Designing a helical minibinder against a putative transcriptional regulator

The target was a putative transcriptional regulator, or possibly one domain of it: MENREENLVKKTCRELGITQKELAKKIGVPNGTVNRWASTDDIPKMTVLALKLLMENRELKTGIEYITKGFSIFSKHQQKATV

The starting design was a minibinder of 94 residues: MSFLEKIDELIDAAKEAEDEMKTQEEADKEMKDFANLLFNVVEDNLEKMSEKEQKEMIKLLIKRAKKSGISDRHVKIIEKDLFKRARELLKARS

In silico complex, binder last:
Amino acid sequence: MENREENLVKKTCRELGITQKELAKKIGVPNGTVNRWASTDDIPKMTVLALKLLMENRELKTGIEYITKGFSIFSKHQQKATV
Amino acid sequence: MSFLEKIDELIDAAKEAEDEMKTQEEADKEMKDFANLLFNVVEDNLEKMSEKEQKEMIKLLIKRAKKSGISDRHVKIIEKDLFKRARELLKARS
């Protein structure tokens, strides 16, 4: 049957500007595994969430160095709250 | 939805995977794979942080993993892997 939505692996590769081989290296799995996910859309739950985070973090990085500053502020907040 | 809330979703999925593994050996491997995924997700952020900020971010991630219910054994495995990889990032700068 057709895929109404783009496969998450293919979407991730397109948005990050990398190949499936490069994605496999980035997330630490064999190339064949990523290729299989791209063709079957049977992607482990943790991998789905990690791919979504990679794409979201890329959006934050391109628009803002603010994610790094936000983490610094948040981290300082946690230090005071938890000491 | 904030970036940290999405990281919590990934951590919760790791907790589910921890519960689903049939052997301790499988759970340990799954948690090492999770640590690798978690690091790769935040690697670009860590690259922009000082060593002090990296340690604080890692401790925050570990605190969230504990709150999600990941066992102390696996929290330690994840923590060791994250600190090791963060040190590698620092060395790559030099």
């Amino acid at each position: 049957m057709e895929n109404r939505e783009e496969n998450l692996v293919k979407k991730t590769c397109r948005e990050l500007g990398i190949t499936q081989k490069e994605l496999a290296k980035k997330i630490g799995v064999p190339n064949g595994t990523v290729n299989r996910w791209a063709s079957t859309d049977d992607i482990p739950k943790m991998t789905v969430l990690a791919l979504k985070l990679l794409m979201e973090n890329r959006e934050l990085k391109t628009g803002i160095e603010y994610i790094t500053k936000g983490f610094s502020i948040f981290s300082k907040h946690q230090q005071k709250a938890t000491v | 939805m904030s970036f940290l809330e999405k990281i919590d979703e990934l951590i919760d999925a790791a907790k589910e995977a921890e519960d689903e593994m049939k052997t301790q050996e499988e759970a340990d491997k799954e948690m090492k794979d999770f640590a690798n995924l978690l690091f790769n997700v935040v690697e670009d952020n860590l690259e922009k942080m000082s060593e002090k900020e990296q340690k604080e971010m890692i401790k925050l991630l570990i605190k969230r993993a504990k709150k999600s219910g990941i066992s102390d054994r696996h929290v330690k495995i994840i923590e060791k892997d994250l600190f090791k990889r963060a040190r590698e990032l620092l060395k790559a700068r030099s």

The target site was mostly helical. It comprised Lys26 and Ile27, the loop residues Gly28 and Val29, and a surface running from Lys45 to Ile64 that mixed nonpolar and polar side chains. All structures and binding effects described here were computed, so however plausible, they remain predictions.

The starting design, which had no reliable placement on the target, served as the first reference. Each mutant was made from the current reference and compared with it.

The first mutant carried tyrosine in place of Leu60, a residue of binder helix 3 with no assignable contacts. The edit was predicted to leave binding about the same. The binder still lacked a dependable placement, and the reference stood.

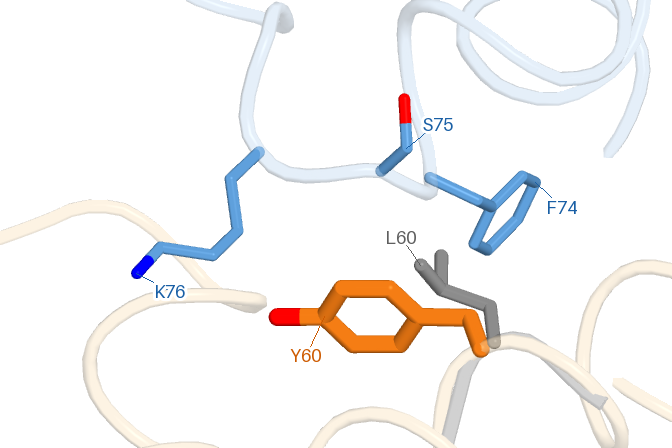
Tyrosine (orange) in place of binder Leu60 (gray) is shown with target Phe74, Ser75 and Lys76 (blue). Here and below, any dashes link polar atoms that lie close in one sampled model; the description keeps to bonds found in a majority of the models.

Methionine in place of Arg64 removed a positive charge from the same helix, again at a position without known partners. This was expected to hurt binding, and arginine stayed. Neither complex was modelled well enough to suggest why.

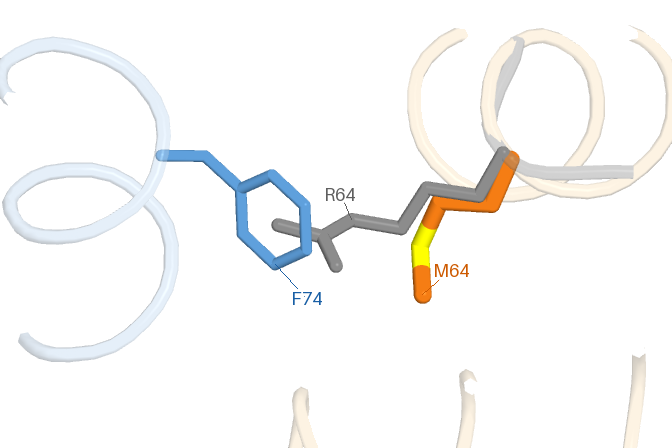
Methionine in place of binder Arg64 is shown with target Phe74.

The next mutant returned to Leu60, its contacts still undefined, and put the smaller valine in its place. Little change in binding was predicted. Like tyrosine, valine left the docking uncertain and was not kept.

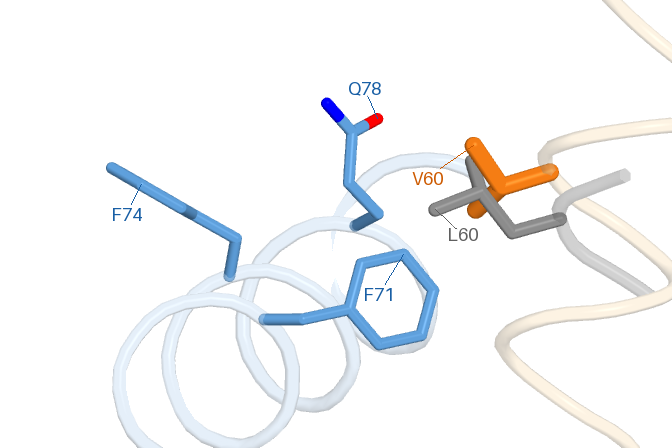
Valine in place of binder Leu60 is shown with target Phe71, Phe74 and Gln78.

In helix 1, isoleucine in place of Leu10 moved the branch point of a side chain whose contacts could not be assigned. The edit was predicted to diminish binding and was dropped. No trustworthy complex emerged, although isoleucine's weaker preference for helices may have contributed.

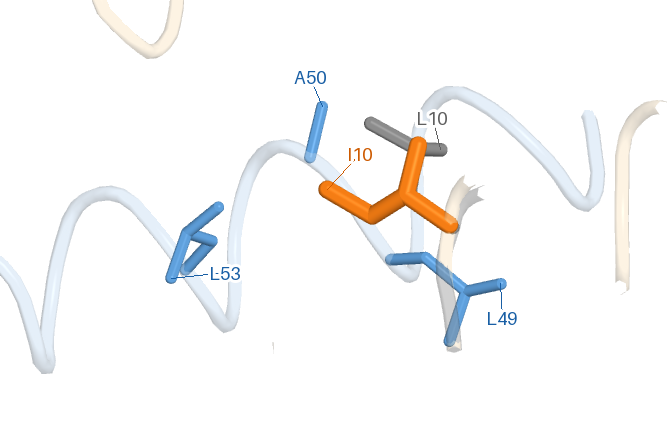
Isoleucine in place of binder Leu10 is shown with target Leu49, Ala50 and Leu53.

Tyrosine in place of Glu56 exchanged a helix 3 acid, also without established partners, for an aromatic ring. It was expected neither to help nor to hurt. The binder's position remained unresolved, and the starting design remained the reference.

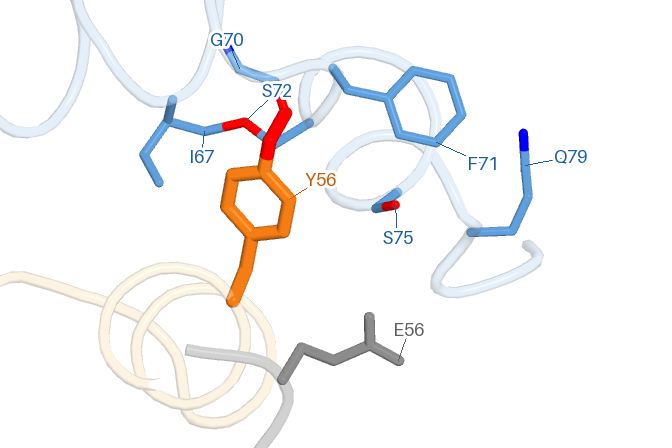
Tyrosine in place of binder Glu56 is shown with target residues including Ile67, Phe71 and Ser75.

In helix 2, leucine was put in place of Asp33, which likewise had no definable contacts. This edit was predicted to boost binding greatly, and the mutant became the reference. The binder now docked convincingly, with Leu33 against target Val29 and Met46. Burying aspartate beside these nonpolar residues would mean stripping water from a charge, whereas leucine could probably cover them favorably while also steadying its own helix.

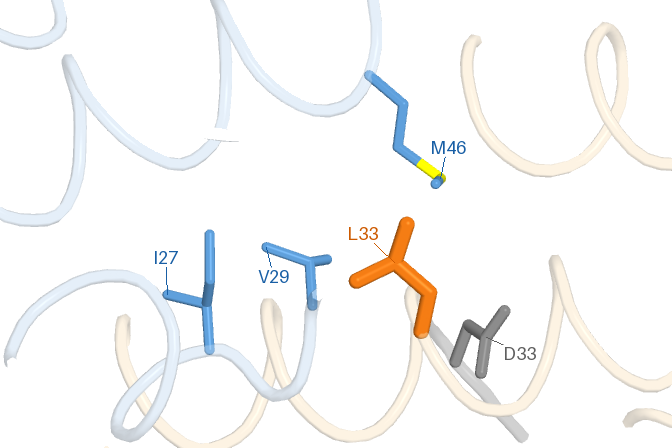
Leucine in place of binder Asp33 is shown with target Ile27, Val29 and Met46.

One turn away, binder Glu30 rested against target Met46. Alanine in its place was expected to hurt binding badly and was rejected. Ala30 only grazed the methionine, suggesting that the methylene groups of glutamate had provided useful packing. A charged residue can contribute through its hydrocarbon stem as well as its tip.

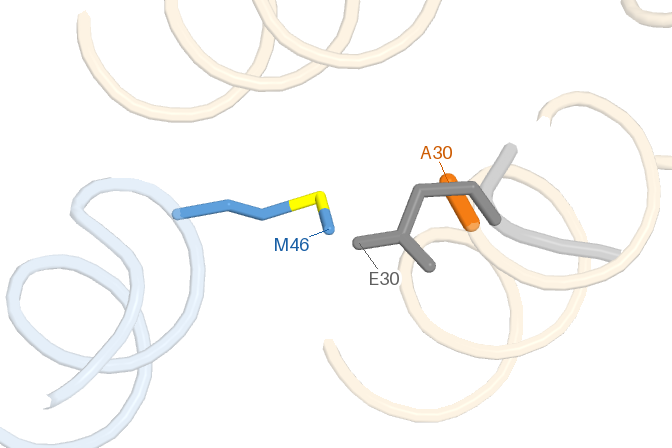
Alanine in place of binder Glu30 is shown with target Met46.

Proline in place of Ala13 altered a helix 1 residue that lay against target Lys45 and Met46. The prediction was for sharply diminished binding, so alanine stayed. The mutant could no longer be placed reliably. Proline lacks the amide hydrogen needed for helical hydrogen bonding, and it probably distorted the helix where it met the target.

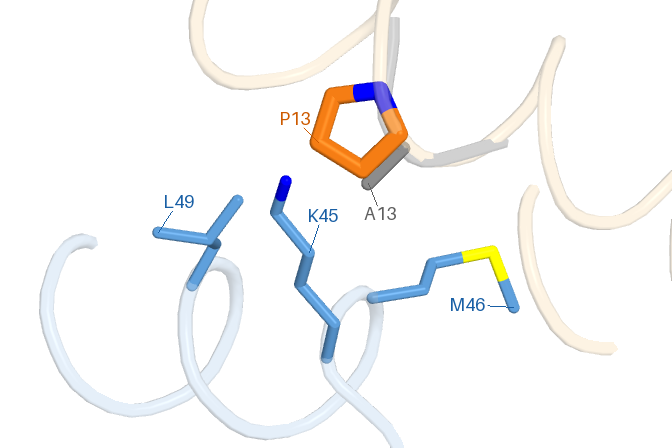
Proline in place of binder Ala13 is shown with target Lys45, Met46 and Leu49.

Asn40, in binder helix 2, leaned on target Lys26 and hydrogen bonded to it, including to its backbone. Alanine in place of Asn40 was predicted to boost binding, and it joined Leu33 in the reference. Ala40 sat against target Ile27. Nearby, binder Asn36 transferred its packing and its hydrogen bond with the target backbone from Ile27 to Gly28, binder Leu37 gained target Thr47, and binder Leu33 lost target Val29. A small, helix-favoring residue may have let the helix seat better, outweighing hydrogen bonds that had to compete with water.

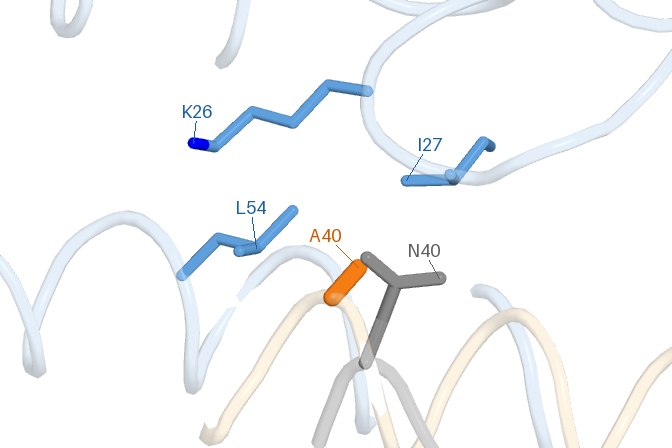
Alanine in place of binder Asn40 is shown with target Lys26, Ile27 and Leu54.

The neighboring Val41 touched target Ala50 and Leu53, and its backbone hydrogen bonded to target Asn57. Leucine in its place was expected to hurt and was not adopted. Leu41 kept those contacts and reached target Leu54, while binder Asp44 gained a salt bridge to target Lys61. These additions did not explain the loss, though the longer side chain may have fitted less comfortably.

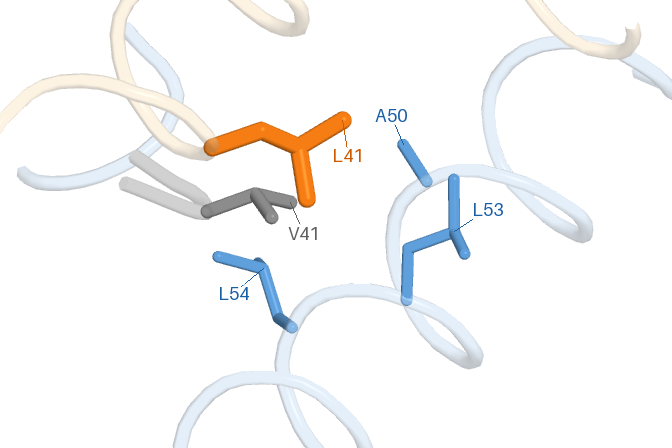
Leucine in place of binder Val41 is shown with target Ala50, Leu53 and Leu54.

Tryptophan in place of Ala14 introduced a large ring where helix 1 only brushed target Met46. Binding was predicted to diminish greatly, and the reference was retained. Trp14 did pack against Met46, but the binder shifted: its Leu10 and Glu30 lost that methionine, and its Ala13 lost target Lys45. The ring apparently made room for itself at the expense of existing packing.

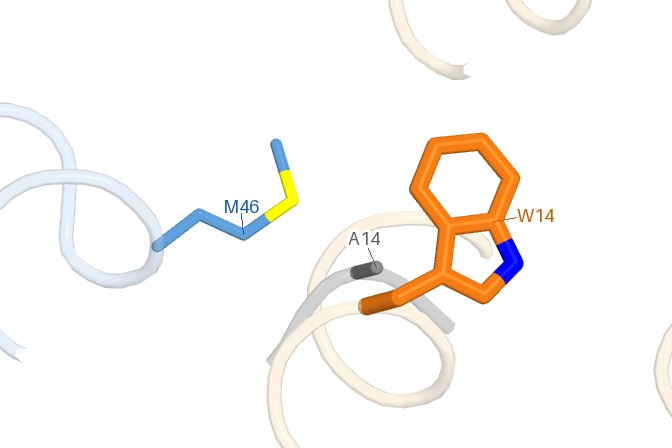
Tryptophan in place of binder Ala14 is shown with target Met46.

Lysine in place of Glu88 reversed a charge in helix 4, at a position with no lasting target contact. No appreciable effect on binding was expected, and the edit was not carried forward. Lysine found no steady partner either, consistent with a position outside the interface.

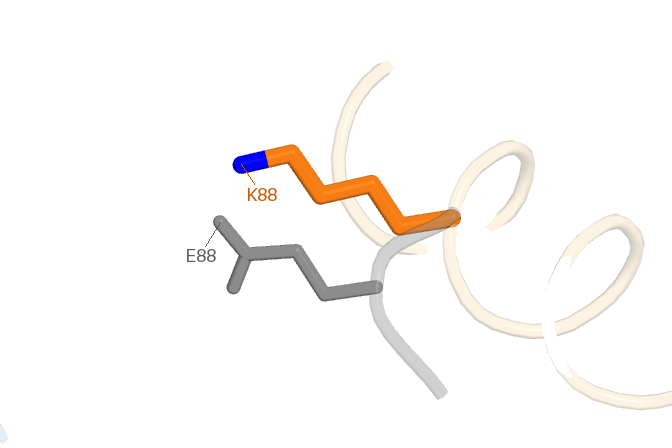
Lysine in place of binder Glu88 is shown with no target residue close enough to draw.

Back in helix 1, methionine was put in place of Ala17, which lightly touched target Met46. The mutant was predicted to have diminished binding and was set aside. Met17 made no persistent contact, and binder Glu30 lost its packing against Met46. The added bulk may have disturbed the surroundings of the target methionine without offering anything in return.

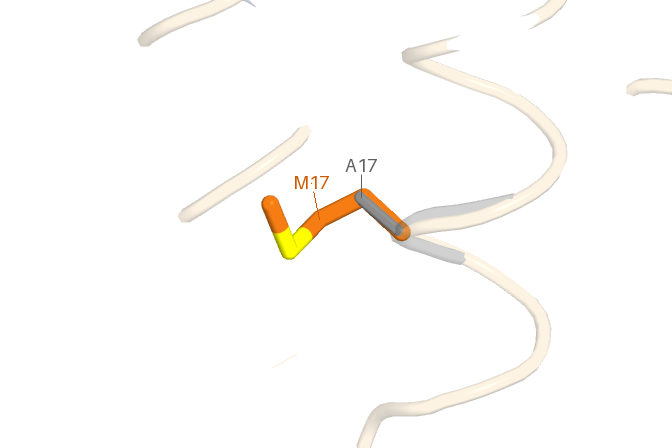
Methionine in place of binder Ala17 is shown with no target residue within drawing range.

In the docked reference, binder Leu10 nestled against target Met46, Ala50 and Leu53. Tyrosine in its place was expected to hurt severely, and leucine was kept. Tyr10 held those contacts and added target Leu49, and binder Ala17 moved onto Met46. However, binder Ala13 lost target Lys45 and Met46, and binder Lys6 lost target Leu53. The ring probably propped part of helix 1 away from the surface. Together with the less interpretable isoleucine mutant, this suggested a preference for leucine's particular shape.

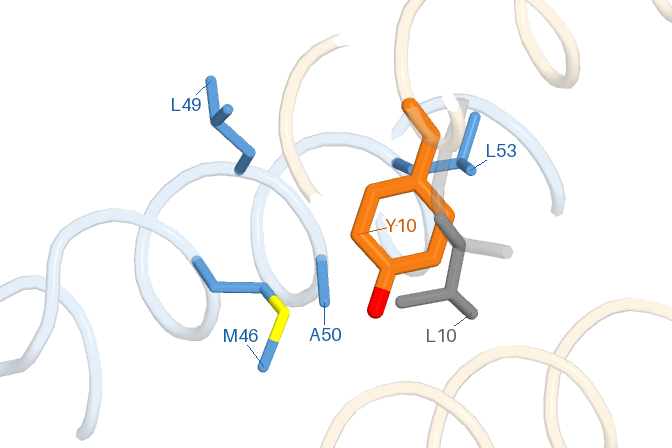
Tyrosine in place of binder Leu10 is shown with target Met46, Leu49, Ala50 and Leu53.

Aspartate in place of Glu5 shortened a helix 1 side chain that had no regular contact with the target. Predicted binding was essentially unchanged, and the reference stayed as it was. Asp5 kept the charge and also stayed clear of the target, which probably accounted for the indifference.

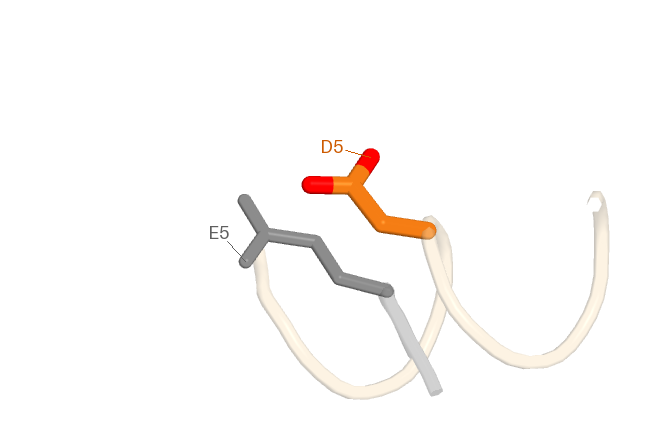
Aspartate in place of binder Glu5 is shown with no target residue near enough to draw.

Tyrosine in place of Phe3 added a hydroxyl to a ring near the start of helix 1 that lay against target Asn57. This edit was expected to help, and the mutant became the reference. The binder shifted, bringing Tyr3 onto target Leu60, while binder Ile7 replaced Lys6 against target Leu53. The gain plausibly came from better pairing of nonpolar surfaces, since no hydrogen bond from the hydroxyl to the target was evident.

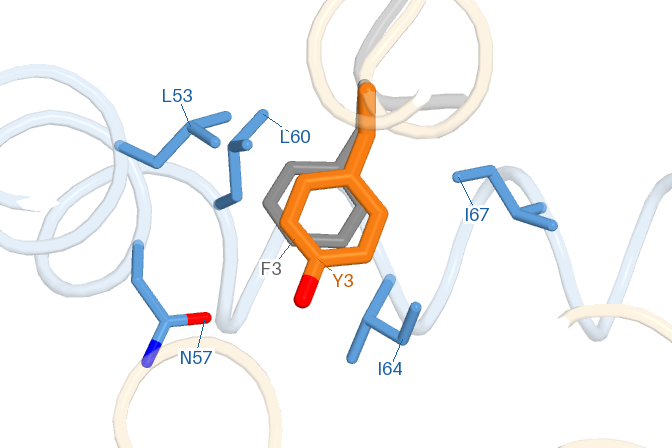
Tyrosine in place of binder Phe3 is shown with target Leu53, Asn57, Leu60, Ile64 and Ile67.

Glutamine in place of Lys48 removed a helix 2 charge that had no stable target partner. It was predicted to diminish binding and was discarded. Gln48 only skimmed target Lys61 and Glu65, and the binder moved so that its Lys6 again replaced Ile7 on target Leu53. Losing that nonpolar pairing may have been the cost.

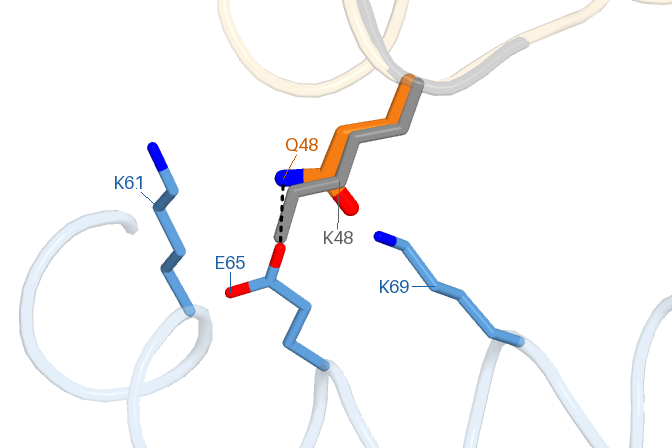
Glutamine in place of binder Lys48 is shown with target Lys61, Glu65 and Lys69.

The best design overall thus carried tyrosine in place of Phe3, leucine in place of Asp33 and alanine in place of Asn40. It had a confidently modelled interface and was predicted to bind far better than the starting design.

Its sequence was: MSYLEKIDELIDAAKEAEDEMKTQEEADKEMKLFANLLFAVVEDNLEKMSEKEQKEMIKLLIKRAKKSGISDRHVKIIEKDLFKRARELLKARS

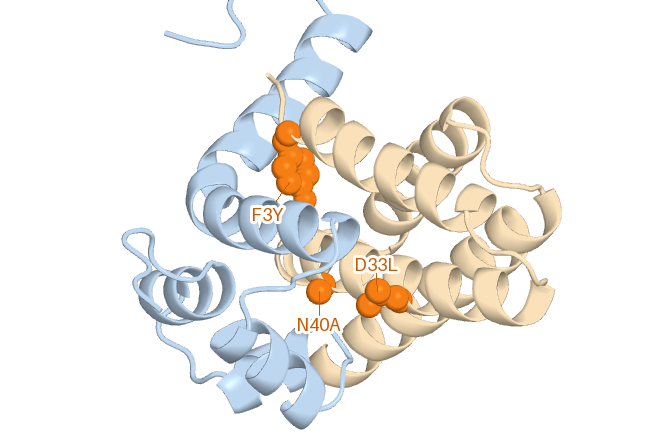
The final complex is shown with the target in pale blue, the binder in pale orange and the side chains that differ from the start as orange spheres.

For this target, the predictions favored a close nonpolar fit supplied by binder helices 1 and 2. Binder Leu10, Ala13, Leu33, Phe34 and Leu37 surrounded target Met46, and leucine at position 33 brought the largest predicted gain. Binder Ile7, Leu10, Leu37 and Val41 covered the patch formed by target Leu49, Ala50 and Leu53. Farther out, a small alanine at binder position 40 suited target Ile27, and tyrosine at position 3 suited target Leu60. Polar residues lined the edges: binder Lys6 and Glu16 formed salt bridges with target Glu56 and Lys45, respectively, binder Asn36 hydrogen bonded to the backbone of target Gly28, and binder Asn45 lay against target Ile64.

The predictions disfavored proline at binder position 13, isoleucine at 10, and the larger side chains tried at 10, 14, 17 and 41, even when these made new contacts. They also favored keeping binder Glu30 and Lys48, although neither held a steady target contact in the final model. Nonpolar side chains were expected to help where their size and shape allowed the neighboring residues to stay seated on the target.